Q: What surface of the target does the binder cover?

A: A mostly helical face of an LprI family lysozyme inhibitor from Herbaspirillum, plus nearby loops. The binder is a nanobody. All structures and binding changes here come from computation, and none is confirmed by measurement.

Q: The target sequence is: MKNSLVVLTALSIVSSLALAGNGYCDSRPSPREQQNCYQNAIESNVSLIKQNYQFLMASPKLTQQQKQQLQNDQAAWGNKVDSYCNGNLMCLYESTASRYMYLAGMASRK

The starting nanobody is: QVQLVESGGGSVQAGGSLRLSCAASGVTSSINAMGWFRQAPGKQREFVAAIFTRSGSAYYADSVKGRFTITRDNAKNTMYLQMDSLKPEDTAVYYCNALVFGGYGRRYLYWGQGTQVTVSS

In silico complex, binder last:
């Protein structure tokens, strides 16, 4: 991916109300602050996605075929999330959080 | 600091069902999402399912959609994985995990010790 989701977070016009996600952002005192909190969380999730993807691509535990498969899967995920979420902050937050969990779980020693 | 304990693993015949539990303790109010992963011998750990604590939204790997159901009892801080129509390829150690939001961009991922699931043909 094109980690172009960092670019998607520039779609900062999305509604600030989110039932899903995290209690910290929901406790911010205004809708604008809640929106900024979620945008920052999305950007952080994307950064962690990039880090774990790069770690896996450098890992000796994966074969070249597995790395090619992961590369294709990452590009497909990024394109799908961009079109599916269409700037919706809750969708982006949950999608990037779940992708982070997916990659971090694969990267984990256990 | 979050501690996770899985239970409910065991052996079943193909087509059978099992229900896994994951009890969370410690600073559980900071848990954002909980999930299940599995690892078969000699294979990479793979994602199974995740559930977000506030929304209740659930996410599944394609290989388990329609057969597995993740749920959470917020009052007990316990997550469940109902596994139906089990196949031999579901045989693995199942790990629960918890995504803890540490404020402003920080993420922590806590893991349980795992529970064995064995599905015989």
């Amino acid at each position: 991916m094109k980690n172009s989701l960092v670019v998607l977070t520039a779609l900062s016009i999305v509604s600030s109300l989110a039932l899903a996600g995290n209690g910290y952002c929901d406790s911010r005192p205004s809708p604008r602050e809640q929106q900024n909190c979620y945008q920052n969380a999305i950007e952080s999730n994307v950064s962690l996605i990039k880090q774990n993807y790069q770690f896996l691509m450098a890992s000796p535990k994966l074969t070249q075929q597995q790395k090619q498969q992961l590369q294709n899967d990452q590009a497909a995920w990024g394109n799908k999330v961009d079109s599916y979420c269409n700037g919706n902050l809750m969708c982006l937050y949950e999608s990037t959080a779940s992708r982070y969990m997916y990659l971090a779980g694969m990267a984990s020693r256990k | 600091q979050v501690q996770l304990v899985e239970s409910g693993g065991g052996s079943v015949q193909a087509g059978g069902s099992l229900r896994l539990s994951c009890a969370a303790s410690g600073v559980t109010s900071s848990i954002n999402a909980m999930g299940w992963f599995r690892q078969a011998p000699g294979k990479q750990r793979e994602f199974v399912a995740a559930i977000f604590t506030r929304s209740g939204s659930a996410y599944y790997a394609d290989s388990v959609k329609g057969r597995f159901t993740i749920t959470r009892d917020n009052a007990k801080n316990t997550m469940y994985l109902q596994m139906d129509s089990l196949k031999p390829e579901d045989t693995a150690v199942y790990y629960c995990n918890a995504l803890v939001f540490g404020g402003y961009g920080r993420r922590y991922l806590y893991w349980g010790q795992g529970t064995q699931v064995t599905v015989s043909s």

How are residues identified?

A: Numbering is sequential along each chain, without an antibody scheme. Mutated residues belong to the binder, and the partners they touch belong to the target. Each round is compared with the baseline, the best design so far.

Q: CDR2's Ser55 hydrogen-bonds to Glu94, and CDR3's Tyr104 grazes Tyr24. What does Ser55→Phe + Tyr104→Asn do to binding?

A: It impairs predicted binding, and no reliable pose emerges. Phenylalanine cannot replace the serine's hydrogen bond, which may contribute.

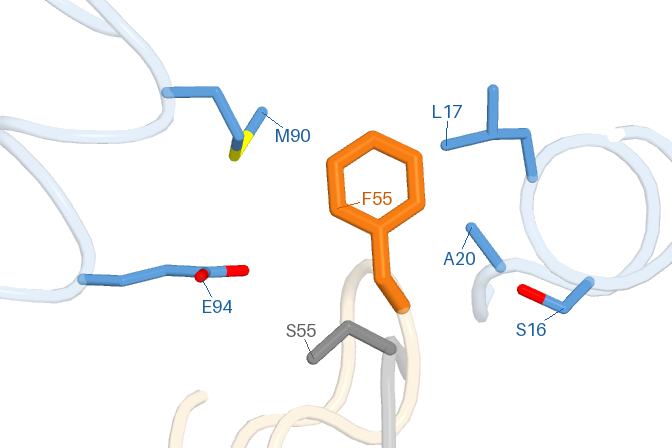
Ser55→Phe near target Met90 and Glu94, with the old side chain gray, the new orange and target residues blue. Each close-up shows one of several predicted models, with close polar atoms joined by dashes; the text follows the consensus of the predictions, so the two can differ.

Q: CDR2's Arg54 salt-bridges Asp26. In CDR3, Leu99 lies against Tyr100 and Met101, while Arg107 hydrogen-bonds to Asn45 and Ala41's backbone. Is Arg54→Lys + Leu99→Lys + Arg107→Tyr positive, negative or null for affinity?

A: Negative, as predicted, with the placement uncertain. Putting a charge at the hydrophobic Leu99 contact is one plausible cost.

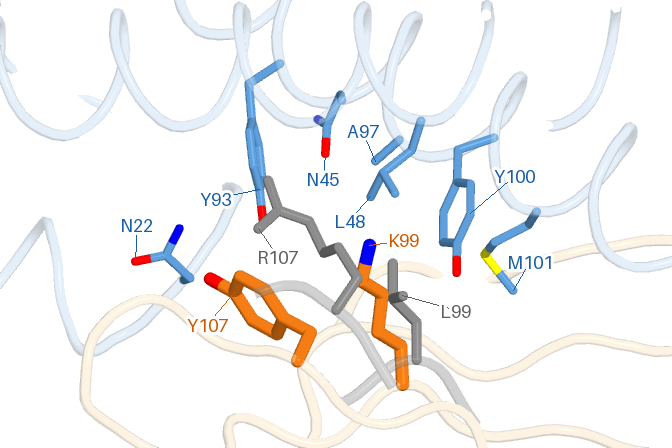
Arg107→Tyr and Leu99→Lys, overlaid on the baseline pose, near target Asn45, Tyr100 and Met101.

Q: CDR2's Phe52 covers Glu94, Ala97 and Ser98. Does Phe52→Lys + Arg54→Gln, which also replaces Asp26's partner, weaken or strengthen the grip?

A: It weakens the modelled grip, leaving no dependable pose. Losing both an aromatic ring and a salt bridge could explain that.

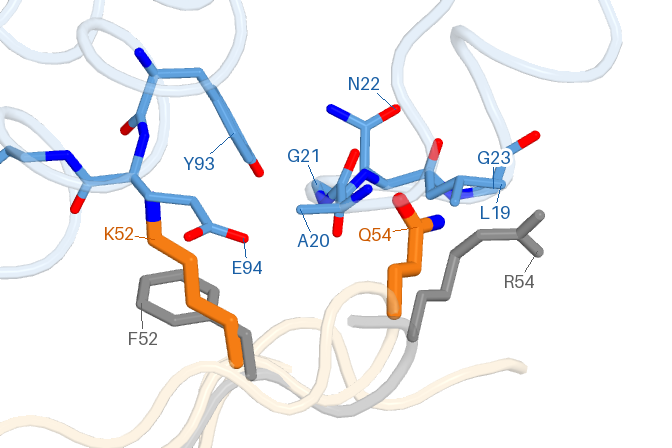
Phe52→Lys and Arg54→Gln, overlaid on the baseline pose, near target Asn22 and Glu94.

Q: CDR2's Ser57 also hydrogen-bonds to Glu94. Explain the effect of Ser57→Ala + Leu99→Ile, the latter beside Tyr100 and Met101.

A: Predicted binding suffers, and the complex is unresolved. Alanine lacks the hydroxyl, and isoleucine's earlier branching may fit less well.

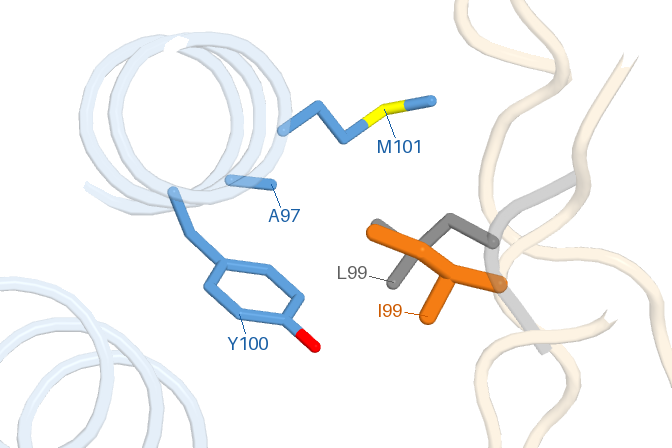
Leu99→Ile near target Ala97, Tyr100 and Met101.

Q: CDR1's Met34 brushes Met101, while Phe52, Ser55 and Tyr59 in CDR2 surround Glu94. Which way does Met34→Leu + Phe52→Tyr + Ser55→Asn + Tyr59→Leu move affinity?

A: Downward in the prediction, with no trustworthy pose. Rebuilding so much around Glu94, including removing Tyr59's hydrogen bond, probably disturbs the fit.

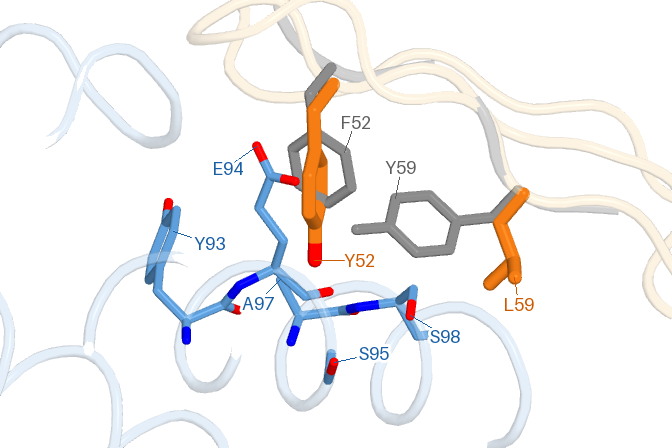
Phe52→Tyr and Tyr59→Leu, overlaid on the baseline pose, near target Glu94 and Ser98.

Q: CDR1's Asn32 hydrogen-bonds to Tyr93, and CDR3's Asn97 skims Met101. With Phe52 over Glu94 and Arg107 at Asn45, how does Asn32→Tyr + Phe52→Asn + Asn97→Val + Arg107→Asn alter the grip?

A: The predicted grip is essentially unchanged, so the baseline stays. Tyr32 bonds to the backbone of Tyr24 and Cys25, Asn52 to Ser98, and Asn107 to Ser44 and Asn45, while Val97 meets Met101. These gains may offset the Glu94 hydrogen bonds that binder Ser57 and Tyr59 lose.

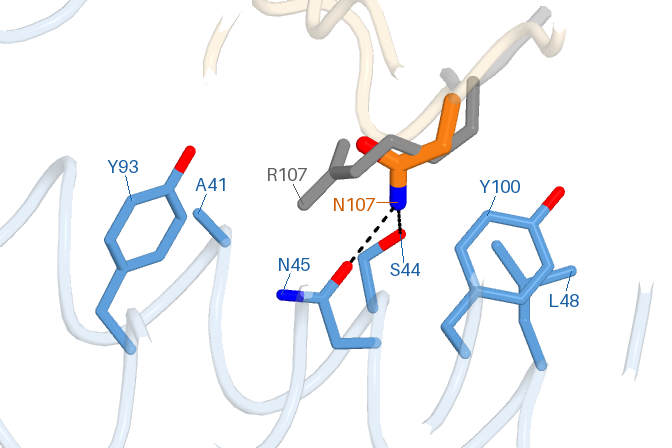
Arg107→Asn near target Ser44, Asn45 and Leu48.

Q: CDR2's Ala50 rests on Met101, which Asn97 skims; Arg54 and Ser55 hold Asp26 and Glu94. What does Ala50→Leu + Arg54→Val + Ser55→Trp + Asn97→Phe do?

A: It impairs computed binding, and the binder finds no convincing position. Hydrophobic replacements likely leave those target carboxylates short of partners.

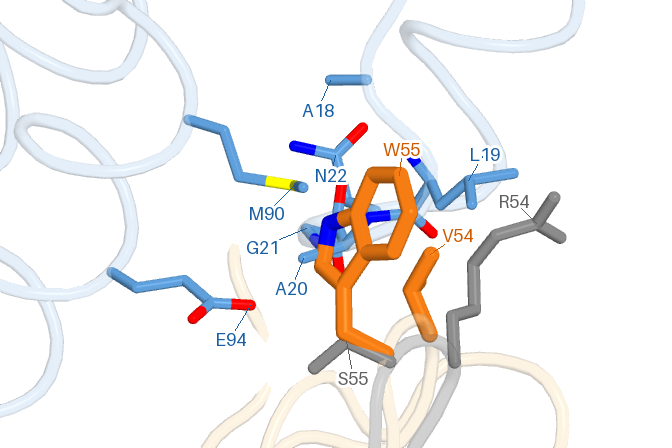
Ser55→Trp and Arg54→Val, overlaid on the baseline pose, near target Asn22 and Glu94.

Q: In CDR3, Phe101 leans on Ala41 and Gly105 grazes Ser44. Is Phe101→Val + Gly105→Phe positive, negative or null?

A: Strongly positive in the prediction, and this becomes the baseline. Both new side chains touch the target only lightly, but binder Tyr104 now meets Ala41, and Asn32 bonds to Gly21's backbone. The loop may settle better, though the contacts hardly explain so large a gain.

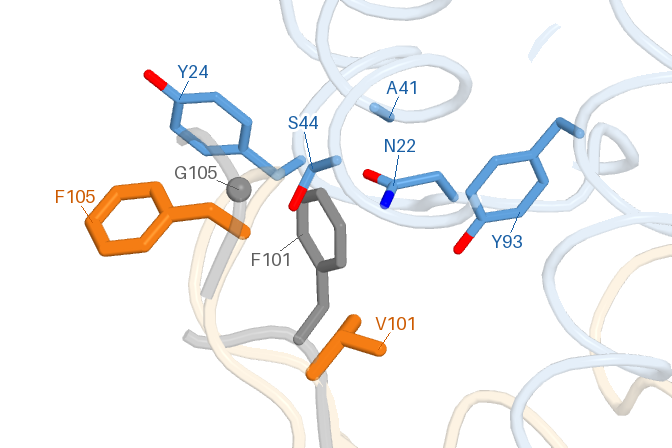
Phe101→Val and Gly105→Phe near target Ala41, Ser44 and Tyr93.

Q: CDR1's Gly35 brushes Met101, Phe52 and Ser55 contact Glu94, and Tyr104 lies on Asn40 and Ala41. Does Gly35→Asp + Phe52→Met + Ser55→Asp + Tyr104→Gln tighten or loosen the grip?

A: It greatly loosens the predicted grip, with no credible pose. Asp55 may repel Glu94, among other possible costs.

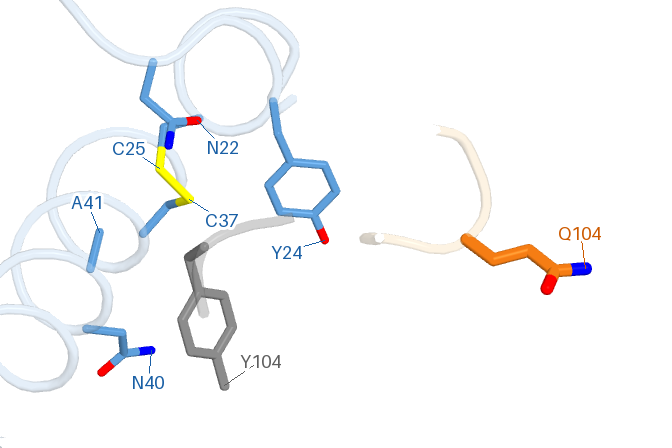
Tyr104→Gln, overlaid on the baseline pose, near target Asn40 and Ala41.

Q: Asn32 bonds to Gly21 and Tyr93, Tyr59 bonds to Glu94, and CDR3's Gly103 skims Asn22 and Tyr24. Explain the effect of Asn32→Leu + Tyr59→Leu + Gly103→Met.

A: It severely impairs modelled binding, and the binder shifts. Leu32 still touches Tyr93, Leu59 only grazes Ser98, and Met103 reaches Ala18. The leucine side chains cannot hydrogen-bond, which probably contributes.

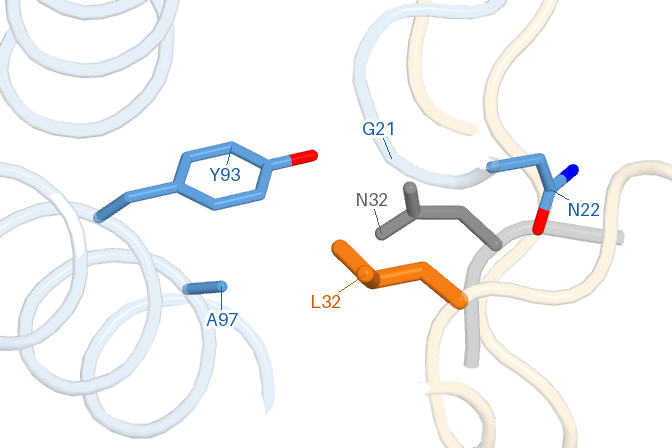
Asn32→Leu near target Gly21 and Tyr93.

Q: Phe52 and Tyr59 cover Glu94 and Ser98, and Leu99 contacts Tyr100 and Met101. What is the effect of Phe52→Ile + Tyr59→Ile + Leu99→Arg on affinity?

A: Strongly negative by prediction, and the pose is unreliable. Lost aromatic surface and a charge against Met101 are both suspects.

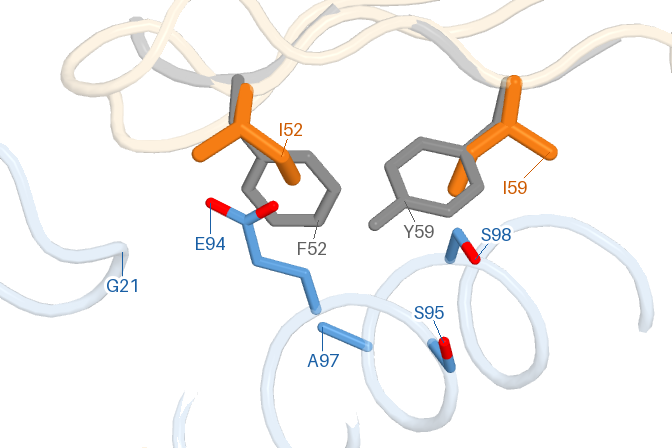
Phe52→Ile and Tyr59→Ile, overlaid on the baseline pose, near target Glu94 and Ser98.

Q: Asn32 bonds to Gly21 and Tyr93, Gly103 skims Tyr24, and Arg107 bonds to Ala41, Ser44 and Asn45. How does Asn32→Asp + Gly103→Pro + Arg107→Lys change the grip?

A: It strengthens the predicted grip and is carried forward. Asp32 bonds to Tyr93 and Asn22's backbone, while Lys107 keeps Asn45, Leu48 and Tyr100. Binder Phe105 takes over Asn40 and Ala41 from Tyr104. Pro103 has no lasting contact but may stiffen the loop.

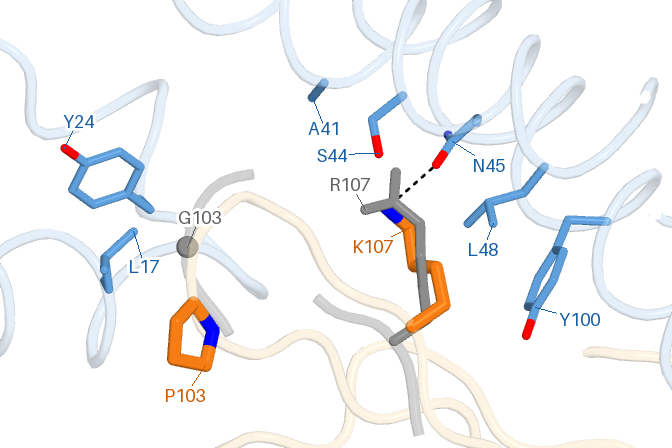
Arg107→Lys and Gly103→Pro near target Tyr24, Asn45 and Leu48.

Q: CDR1's Ser30 has no steady partner, Phe52 covers Ala97 and its neighbors, Tyr104 brushes Leu17, and Phe105 spans Cys37, Asn40, Ala41 and Ser44. What does Ser30→Asp + Phe52→Ile + Tyr104→Asp + Phe105→Leu do?

A: It sharply impairs computed binding. Asp30 bonds to Gly23's backbone, but Ile52 misses Ala97, Asp104 has no stable contact, and Leu105 trades the broad helix contact for Tyr24. Reduced packing is a likely cause.

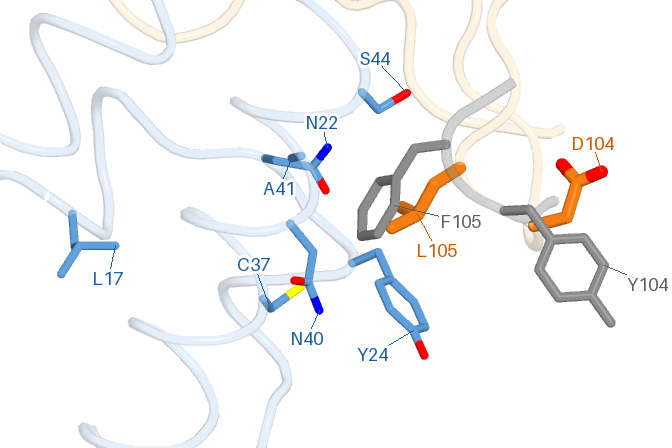
Phe105→Leu and Tyr104→Asp near target Tyr24, Asn40 and Ala41.

Q: Ala50 and Asn97 touch Met101, Ser57 bonds to Glu94, and Tyr104 brushes Leu17. Is Ala50→Asp + Ser57→Thr + Asn97→Met + Tyr104→Gly positive, negative or null?

A: Positive, as predicted, making this the baseline. Asp50 adds a hydrogen bond to Ser98, Thr57 retains Glu94, and Gly104 grazes Tyr24. Met97 and binder Phe52 now press on Met101. That snugger center may outweigh lost packing at target Asn22 and Ala104.

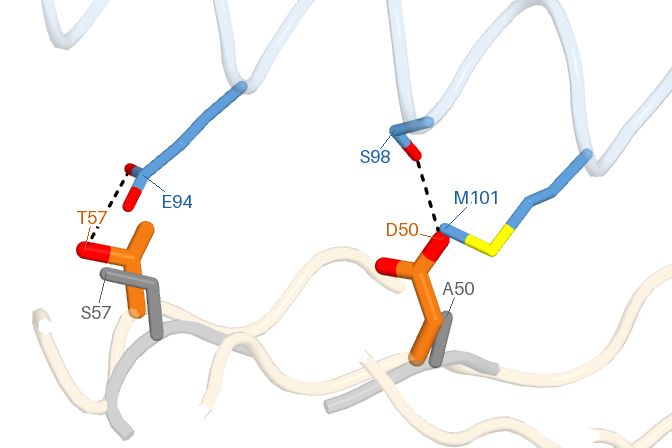
Ala50→Asp and Ser57→Thr near target Glu94, Ser98 and Met101.

Q: Phe52 now reaches Met101, Val101 and Gly104 skim Tyr24, and CDR3's Leu109 rests on Tyr100. Does Phe52→His + Val101→Trp + Gly104→Ile + Leu109→Val weaken or strengthen the grip?

A: It weakens the expected grip greatly, with no clear pose. Tryptophan may crowd the loop, and Val109 may fall short of Tyr100.

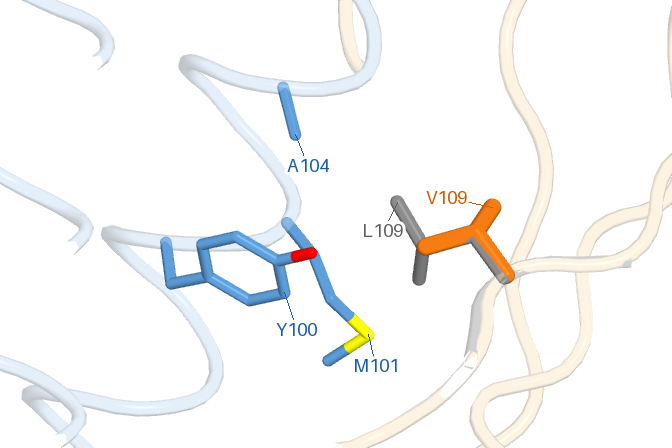
Leu109→Val, overlaid on the baseline pose, near target Tyr100 and Ala104.

Q: Asp50 bonds to Ser98 beside Phe52, Phe105 spans Ala41 and its neighbors, and Lys107 bonds to Ser44 and Asn45. Explain the effect of Asp50→Met + Phe52→Tyr + Phe105→Trp + Lys107→Phe.

A: Predicted binding falls steeply, and the placement is doubtful. The bonds from Asp50 and Lys107 cannot survive, and larger rings may not fit.

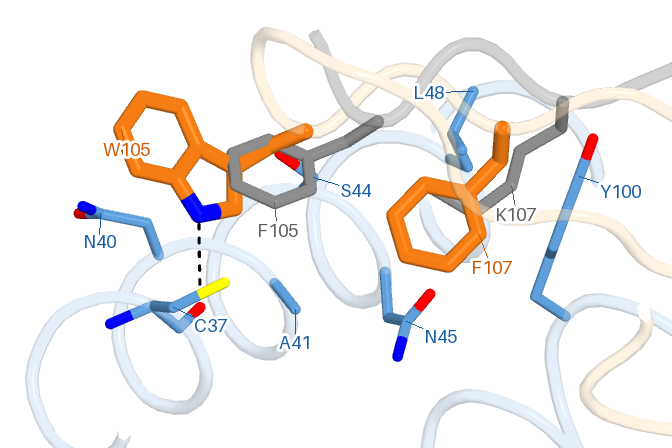
Phe105→Trp and Lys107→Phe near target Ala41, Ser44 and Asn45.

Q: Phe52 covers Glu94, Ala97, Ser98 and Met101, and Pro103 now lies against Tyr24. Which way does Phe52→Tyr + Pro103→Ser move affinity?

A: Far downward in the prediction, without a dependable pose. The added hydroxyl may lack room, or the loop may slacken without proline; the effects cannot be separated.

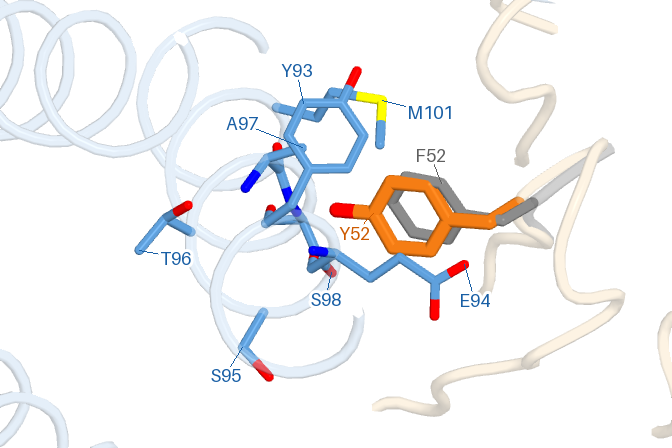
Phe52→Tyr, overlaid on the baseline pose, near target Glu94, Ala97 and Met101.

Q: Which design is best overall?

A: The one carrying Phe101→Val + Gly105→Phe, then Asn32→Asp + Gly103→Pro + Arg107→Lys, then Ala50→Asp + Ser57→Thr + Asn97→Met + Tyr104→Gly. Its interface is confidently modelled, and its predicted binding is far better than the start's.

Its sequence is: QVQLVESGGGSVQAGGSLRLSCAASGVTSSIDAMGWFRQAPGKQREFVADIFTRSGTAYYADSVKGRFTITRDNAKNTMYLQMDSLKPEDTAVYYCMALVVGPGFRKYLYWGQGTQVTVSS

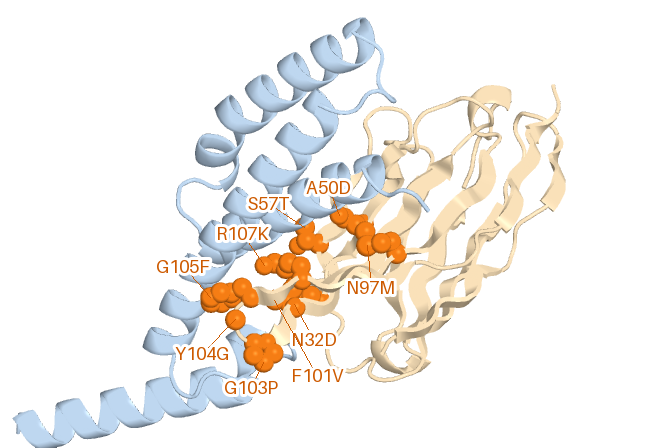
The final complex, with the target pale blue, the binder pale orange and side chains differing from the start as orange spheres.

Q: What does this target want from a binder?

A: The predictions favor hydrophobic cover for target Met101 from binder Phe52, Met97 and Leu99, with framework Phe37 and Phe47 against target Tyr102. They favor polar partners nearby: hydroxyls at binder 55 and 57 for Glu94, Arg54 for Asp26, Asp50 for Ser98 and Asp32 for Tyr93. In CDR3, they favor Pro103 against Tyr24, Phe105 across the Ala41 patch, and Lys107, whose amine reaches Ser44 and Asn45 while its stem covers Leu48.

They disfavor charge at binder 99, stripping polar partners from Glu94 or Asp26, and replacing Phe52, although asparagine there is tolerated in one combination. Because mutations always come in groups, each individual preference remains an inference.